Researcher: The target is cytochrome c6 from Methylotuvimicrobium: MSKSLKIALFSALSLTAVGVAQANDVFNKNCVACHAGGKNVMNPDKTLSSESLEKNGVNSLDAIKKLVSEGKSPMPGFASTLSKEEIESVSAYVLEQAKKGW

The starting design is an 86-residue minibinder: QSYEEFFESEAGDEAAEAYLAIMKRAARANPKTKERLLRYYKEALRALEEGKLDELDEEYYSEAVRAFVRRNAERLKKALKEIEAQ

This is the structural model for those sequences.
Amino acid sequence: MSKSLKIALFSALSLTAVGVAQANDVFNKNCVACHAGGKNVMNPDKTLSSESLEKNGVNSLDAIKKLVSEGKSPMPGFASTLSKEEIESVSAYVLEQAKKGW
Amino acid sequence: QSYEEFFESEAGDEAAEAYLAIMKRAARANPKTKERLLRYYKEALRALEEGKLDELDEEYYSEAVRAFVRRNAERLKKALKEIEAQ
């Protein structure tokens, strides 16, 4: 890759890294009450583990973004309290943590 | 270990309070979220008052949710009134 392209890519990655840091804050502020450690306090058989996400058909970025945006009682929808960027960032965080085993 | 024991504990009390704060904020911001949560919890509270909470469809009202509603009925009623007033 050219030096200019590497610099642009690095700048984009830096912005992405900032987004990931903000996603951790978003998770801690909005999700951790029920989802600490990838659990689900209000529906314990539907955790955020990779296995549970796959079993319940929410094992993709788009599926998680939709769920976070719309909600599913008792989980509220966050489309009007979080930006699309924040929703994407927290959804990616959930997938990354699921890969790590929380 | 049991859901009732959890929601009676200090950790369960804190989780319930945090959840209710998040629920109220989301419902204030989004009319569809408000409608879904009001319908969901009004049905659960009505069932509790009639002694029929354990008759609710477990697929929609898990054992954990029913324990939450039973333990936190007064807080939940207050939260729903605040949401309706918004």

How does it sit?

Modeller: Mostly against two target loops. Binder Tyr3, Phe6 and Phe7 in helix 1, with Ala64, Val65 and Phe68 in helix 4, cover the loop bearing target Val41, Met42 and Pro44. Helices 2 and 3 meet the loop around target Pro74 and Pro76, and binder Tyr19 touches both loops. All structures and binding effects here are computed, not measured.

Researcher: What does Val65→Phe + Ile83→Met do?

Modeller: That mutant is far less likely to bind, by the model. Both positions are in helix 4, where Val65 rests on target Met42 and Pro74 and Ile83 has no lasting target contact. The mutant cannot be placed reliably, so contacts don't show which mutation is responsible. The starting design remains the current lead.

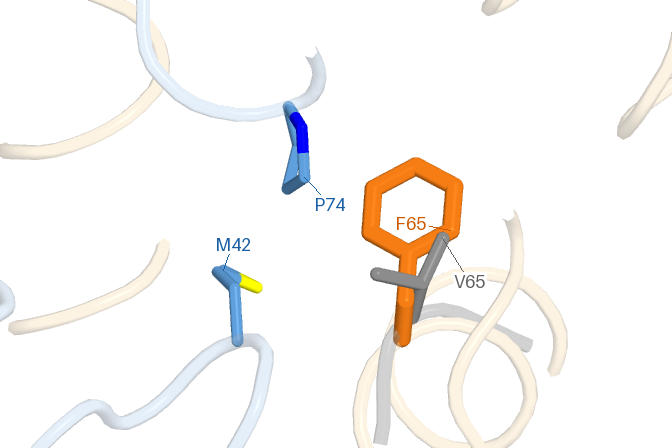
Val65→Phe, with the old side chain in gray, the new one in orange, and target Met42 and Pro74 in blue. The close-ups each come from a single predicted structure, whose polar contacts are dashed; a bond that most other predictions lack is treated as absent in the text.

Researcher: And Ala18→Phe + Ala29→Leu, in helix 2?

Modeller: The pair is computed to be neutral and isn't kept. Ala18 only grazes target Ala33, whereas Phe18 lies against target Lys29 and Ala33. Leu29 reaches target Thr81 as well as Ser80, but binder positions 29 and 30 lose their hydrogen bonds to Ser80. Added packing may offset the lost polar contacts.

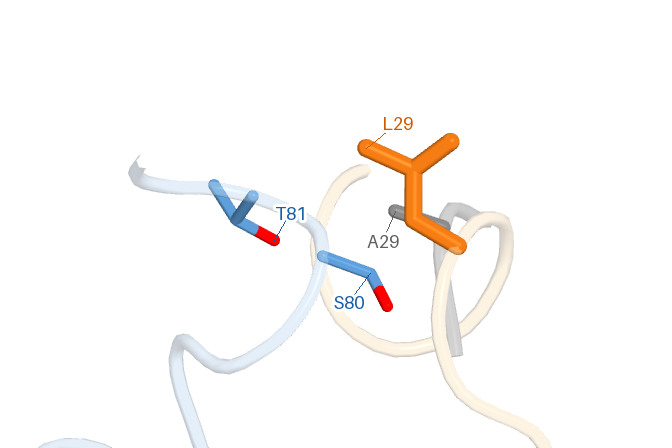
Ala29→Leu beside target Ser80 and Thr81.

Researcher: What about Glu63→Lys, in helix 4?

Modeller: By the model, it is more likely to bind, and it becomes the current lead. Neither side chain holds a target contact, and binder Thr33 loses its packing against target Pro76, so contacts don't explain the gain. Reversing the charge could have an indirect effect.

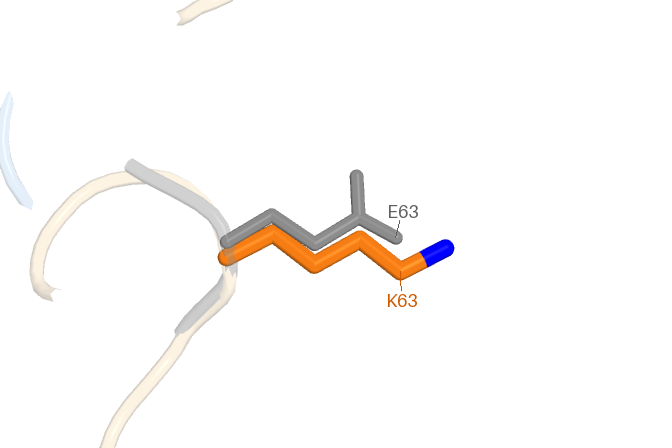
Glu63→Lys, with no target residue near enough to draw.

Researcher: How does Ile22→Leu + Val65→Phe fare?

Modeller: It is computed to be strongly unfavorable. In the current lead, Ile22 in helix 2 sits against target Asn30 and Phe78, and Val65 against target Met42 and Pro74. Both replacements stay hydrophobic but change shape. With no dependable placement for the mutant, the cause is unresolved.

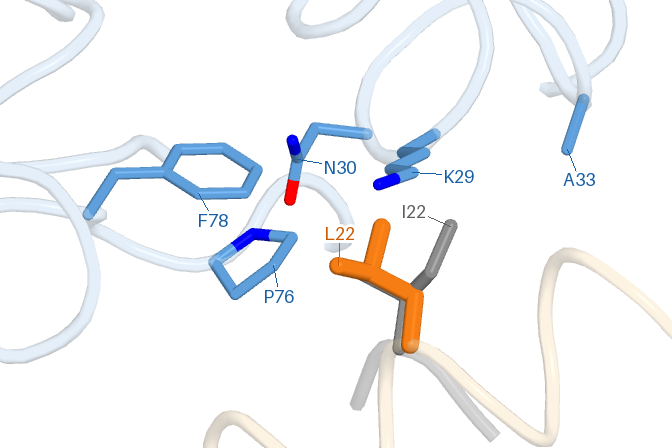
Ile22→Leu among target Lys29, Asn30, Ala33, Pro76 and Phe78.

Researcher: And Leu37→Asp + Val65→Phe?

Modeller: This pair is computed to be favorable, and both mutations join the current lead. Leu37 in helix 3 only skims target Pro74 and Pro76, while Asp37 hydrogen-bonds to target Ser73, whose hydroxyl suits a carboxylate. Phe65 keeps valine's contact with Pro74 but leaves target Met42.

Binder Ala29, Arg36 and Tyr41 gain hydrogen bonds to target Ser80, Gly71 and Pro74 respectively, while binder Asn30 loses its bond to Ser80. Phe65 also appears in two strongly unfavorable mutants, so its value may depend on the accompanying mutations.

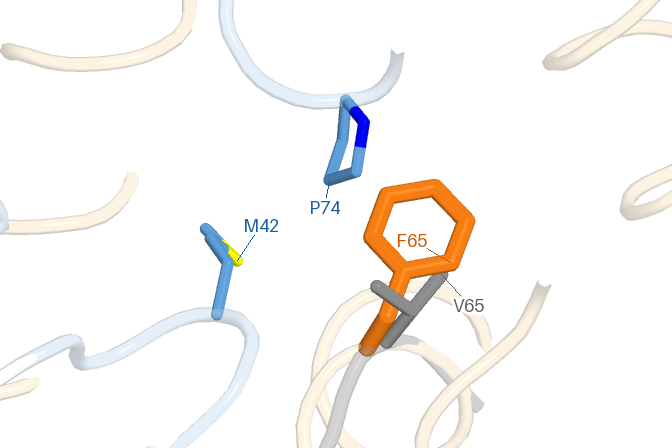
Val65→Phe next to target Met42 and Pro74.

Researcher: What comes of Asp13→Glu, in helix 2?

Modeller: The mutant is about as likely to bind, by the model, so Asp13 stays. The side chain lengthens but keeps its charge, and neither version steadily touches the target.

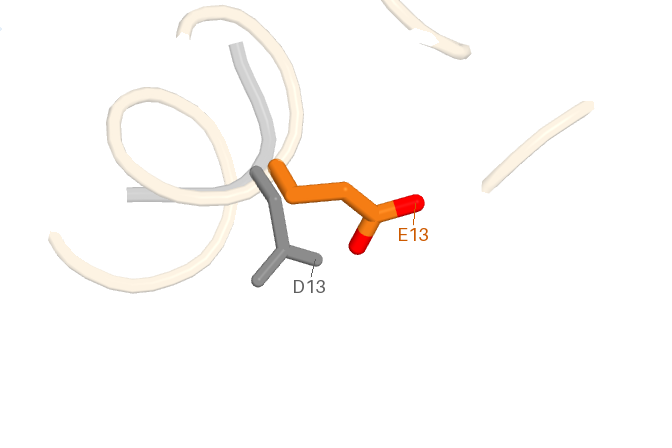
Asp13→Glu, with no target residue within drawing range.

Researcher: What about Tyr40→Leu + Ser62→Leu?

Modeller: Binding becomes much less likely, by the model. Tyr40 in helix 3 lies on target Ser73 and Pro74. Ser62, in a binder loop, hydrogen-bonds to the backbone of target Met42 and touches target Asn43. Leucine offers neither a flat ring nor a hydroxyl, so either loss could matter, but the mutant has no trustworthy placement to inspect.

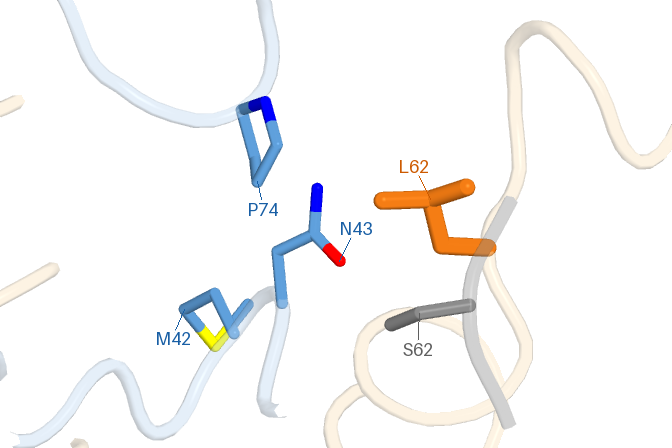
Ser62→Leu near target Met42, Asn43 and Pro74.

Researcher: And Phe6→Ser + Ala64→Asn?

Modeller: Together they are computed to be highly unfavorable. Phe6 covers target Val41, which serine hardly reaches, and binder Tyr3 comes away from target Pro44. Asn64 keeps alanine's contacts with target Met42 and Pro44 and adds a hydrogen bond to the Val41 backbone. That bond apparently cannot replace the lost hydrophobic packing, though neither mutation is isolated.

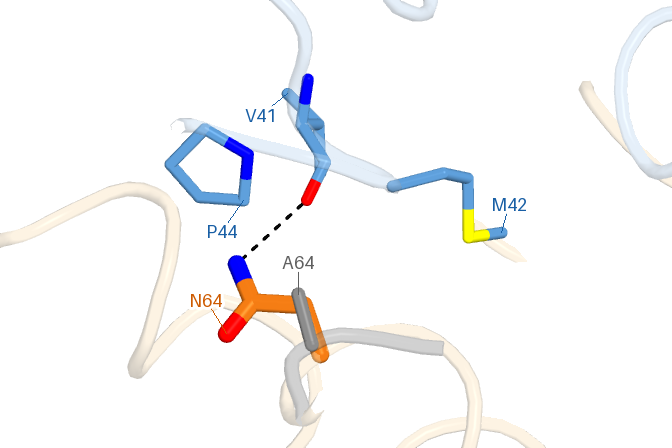
Ala64→Asn with target Val41, Met42 and Pro44.

Researcher: What does Phe68→Leu do in helix 4?

Modeller: It makes the design far less likely to bind, by the model. Leucine still meets target Met42, and binder Ala26 and Tyr41 even gain packing against target Phe78 and Pro74 respectively. The contacts don't account for the drop. Aromatic rings often pair well with methionine's sulfur, which may be what leucine cannot reproduce.

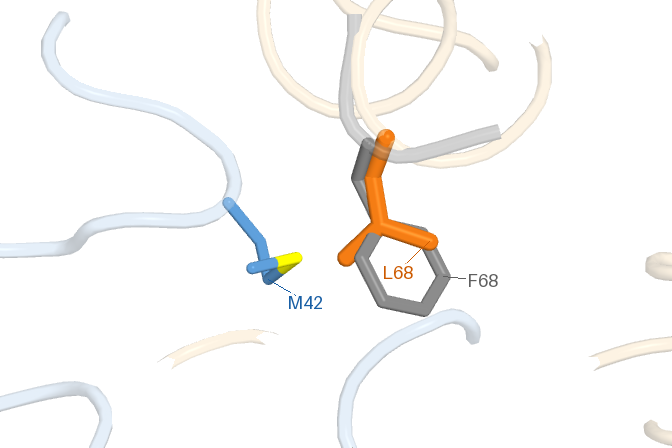
Phe68→Leu beside target Met42.

Researcher: How about Tyr41→Arg, in binder helix 3?

Modeller: The computed effect is strongly unfavorable. Arginine keeps tyrosine's hydrogen bond to the backbone of target Pro74 and also leans on that proline. Binder Glu59 and Tyr60 pick up target Lys72, with Glu59 forming a salt bridge. However, binder Phe7, Tyr19 and Ile22 lose contact with target Val41, Cys34 and Asn30 respectively. The binder may shift toward Lys72 at the expense of more useful packing.

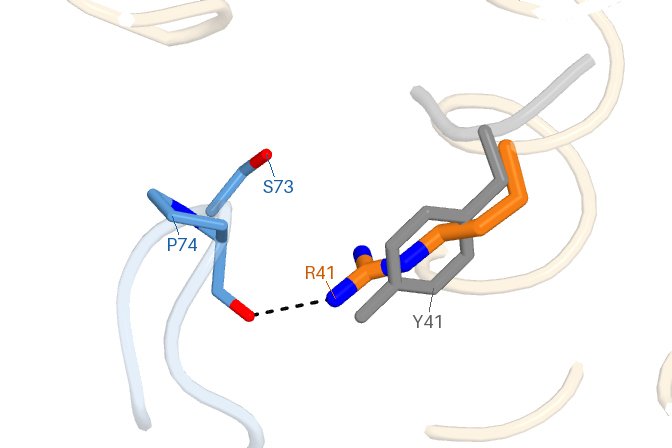
Tyr41→Arg alongside target Ser73 and Pro74.

Researcher: And Phe7→Tyr, in helix 1?

Modeller: That mutant is less likely to bind, by the model. Phe7 presses against target Val41 and Met42. Tyrosine keeps Met42 but exchanges the Val41 packing for a hydrogen bond to its backbone, which suggests that nonpolar contact is worth more here.

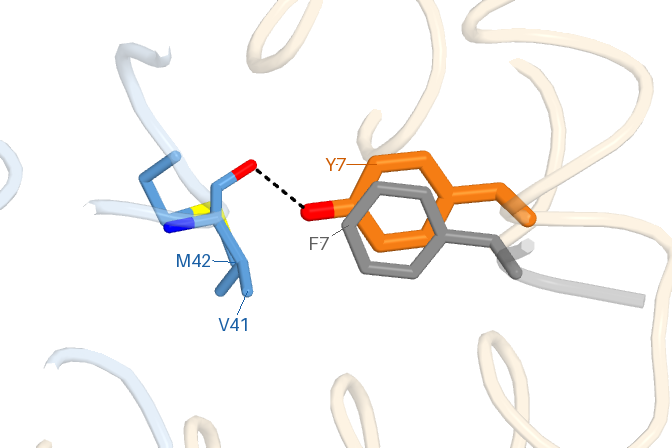
Phe7→Tyr with target Val41 and Met42.

Researcher: What happens with Tyr19→Met, in helix 2?

Modeller: It is computed to be unfavorable. Tyr19 touches target Cys34, Met42 and Pro74 and hydrogen-bonds to the Pro74 backbone. Methionine retains only Cys34 and Met42, and binder Phe7 slips off target Val41. A ring tipped with a hydroxyl seems better suited to bridging the loops.

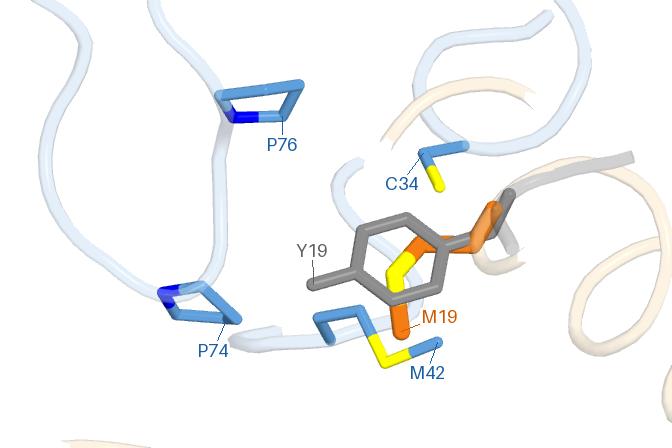
Tyr19→Met amid target Cys34, Met42, Pro74 and Pro76.

Researcher: What about Ala26→Val + Tyr41→Phe?

Modeller: The model makes this mutant more likely to bind, and it becomes the current lead. In helix 2, Ala26 reaches only target Pro76, while the larger valine adds target Phe78 and Thr81. Phe41 lacks the hydroxyl for bonding to target Pro74 and has no persistent contact.

Binder Met23 now meets Pro76. Binder Asn30 bonds to the backbone of target Gly77 and replaces binder Ala29 in packing against target Ser80. A snugger helix 2 is a plausible cause, but the gain belongs to the pair.

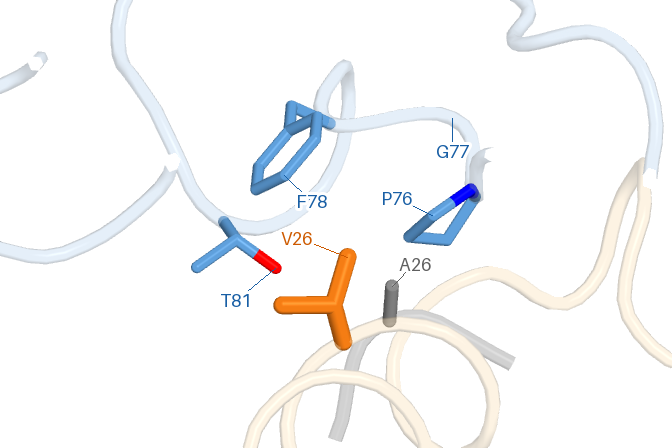
Ala26→Val among target Pro76, Gly77, Phe78 and Thr81.

Researcher: And Tyr3→Phe + Phe65→Gln?

Modeller: The combination is computed to be unfavorable. Position 3 stays on target Pro44. Gln65 keeps target Pro74 and adds both packing and a hydrogen bond to the backbone at target Met42, while binder Phe41 gains Pro74. But binder Phe7 loses Met42, and binder Asn30 loses target Ser80. Those losses, or burying a polar amide, might outweigh the gains.

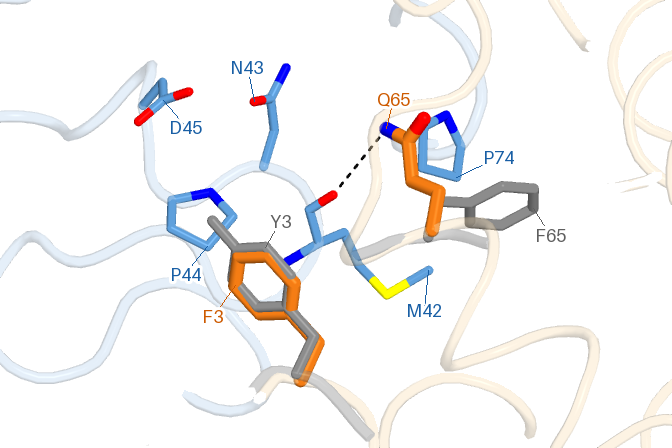
Phe65→Gln and Tyr3→Phe with target Met42, Asn43, Pro44, Asp45 and Pro74.

Researcher: How does Met23→Tyr + Arg25→Lys fare in helix 2?

Modeller: By the model, it is less likely to bind. Tyr23 rests on target Pro76 as methionine does. Arg25 hydrogen-bonds to target Asn30, whereas the shorter lysine merely brushes that residue and target Thr81. The binder's own Asn30 lets go of target Gly77 and Ser80, and binder Arg36 loses its bond to target Ser73. A thinner polar network may be the cost.

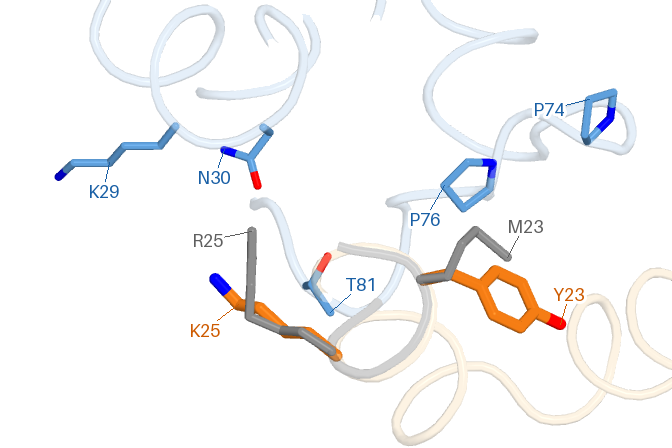
Arg25→Lys and Met23→Tyr near target Lys29, Asn30, Pro74, Pro76 and Thr81.

Researcher: What about Phe6→Tyr + Thr33→Glu?

Modeller: These are computed to be unfavorable together. Tyr6 preserves the contact with target Val41. Thr33, in a binder loop, scarcely meets target Glu70 and Gly77, while glutamate lies on target Pro76 and bonds to the Gly77 backbone. Meanwhile binder Phe7 loses Val41, binder Val26 loses target Thr81, and binder Ala29 trades its hydrogen bond to target Ser80 for packing. The local gain seems to disturb the wider fit.

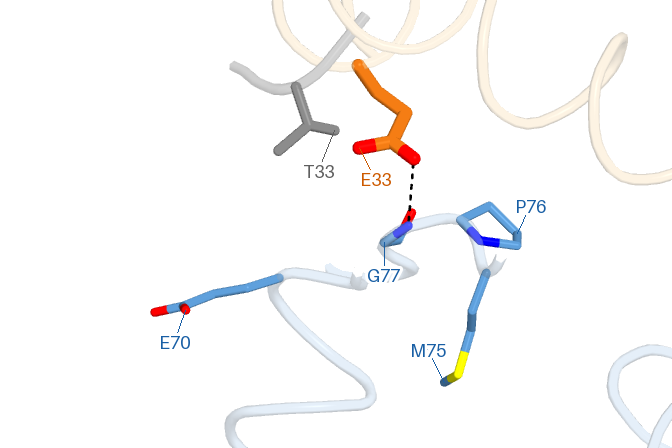
Thr33→Glu beside target Glu70, Met75, Pro76 and Gly77.

Researcher: And Glu59→Tyr, in the loop before helix 4?

Modeller: It is computed to be neutral, so Glu59 stays. A salt bridge with target Lys46 gives way to glancing contact with Lys46 and target Lys72, suggesting that the bridge contributes little.

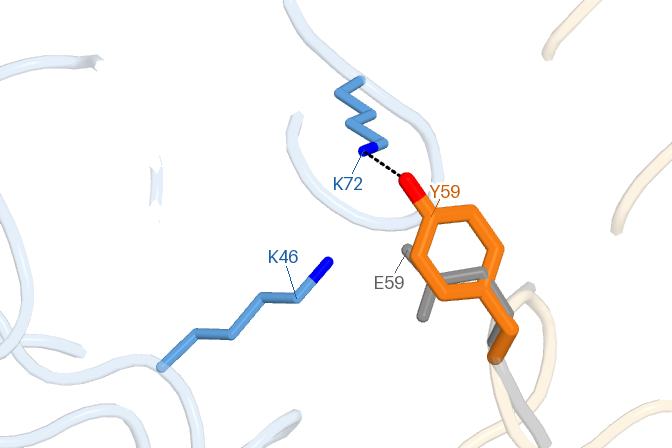
Glu59→Tyr with target Lys46 and Lys72.

Researcher: Which design is best overall?

Modeller: The one carrying Ala26→Val + Leu37→Asp + Tyr41→Phe + Glu63→Lys + Val65→Phe. By the model, it is far more likely to bind than the start, and its interface is predicted with confidence.

Its sequence is: QSYEEFFESEAGDEAAEAYLAIMKRVARANPKTKERDLRYFKEALRALEEGKLDELDEEYYSKAFRAFVRRNAERLKKALKEIEAQ

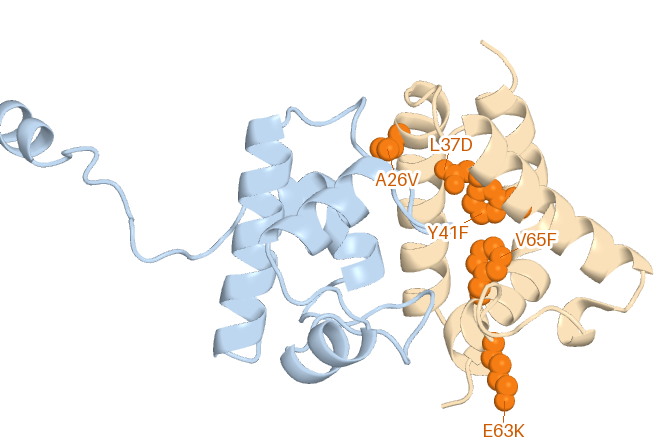
The whole final complex, with the target pale blue, the binder pale orange, and side chains that differ from the start as orange spheres.

Researcher: What does this target want from a binder?

Modeller: The predictions favor hydrophobic cover over target Val41, Met42 and Pro44, from phenylalanines at binder positions 6, 7 and 68, alongside Tyr3 and a small Ala64. Binder Tyr19 links that patch to target Pro74, where binder Tyr40 and Phe65 add rings. Around target Pro76 and Phe78, they favor the nonpolar binder residues Ile22, Met23 and Val26.

Polar side chains complete the fit: binder Arg25 to target Asn30, binder Arg36 and Asp37 to target Ser73, and binder Asn30 and Ser62 to the backbones of target Gly77 and Met42 respectively. Positions 7, 19 and 68 have support from single mutations, while the others rest on paired mutations or contacts alone.

The predictions argue against replacing the rings at binder positions 19 and 68 with flexible chains, adding a hydroxyl at 7, or placing arginine at 41. More broadly, they disfavor gaining a hydrogen bond or salt bridge at the price of packing against target Val41 and Met42.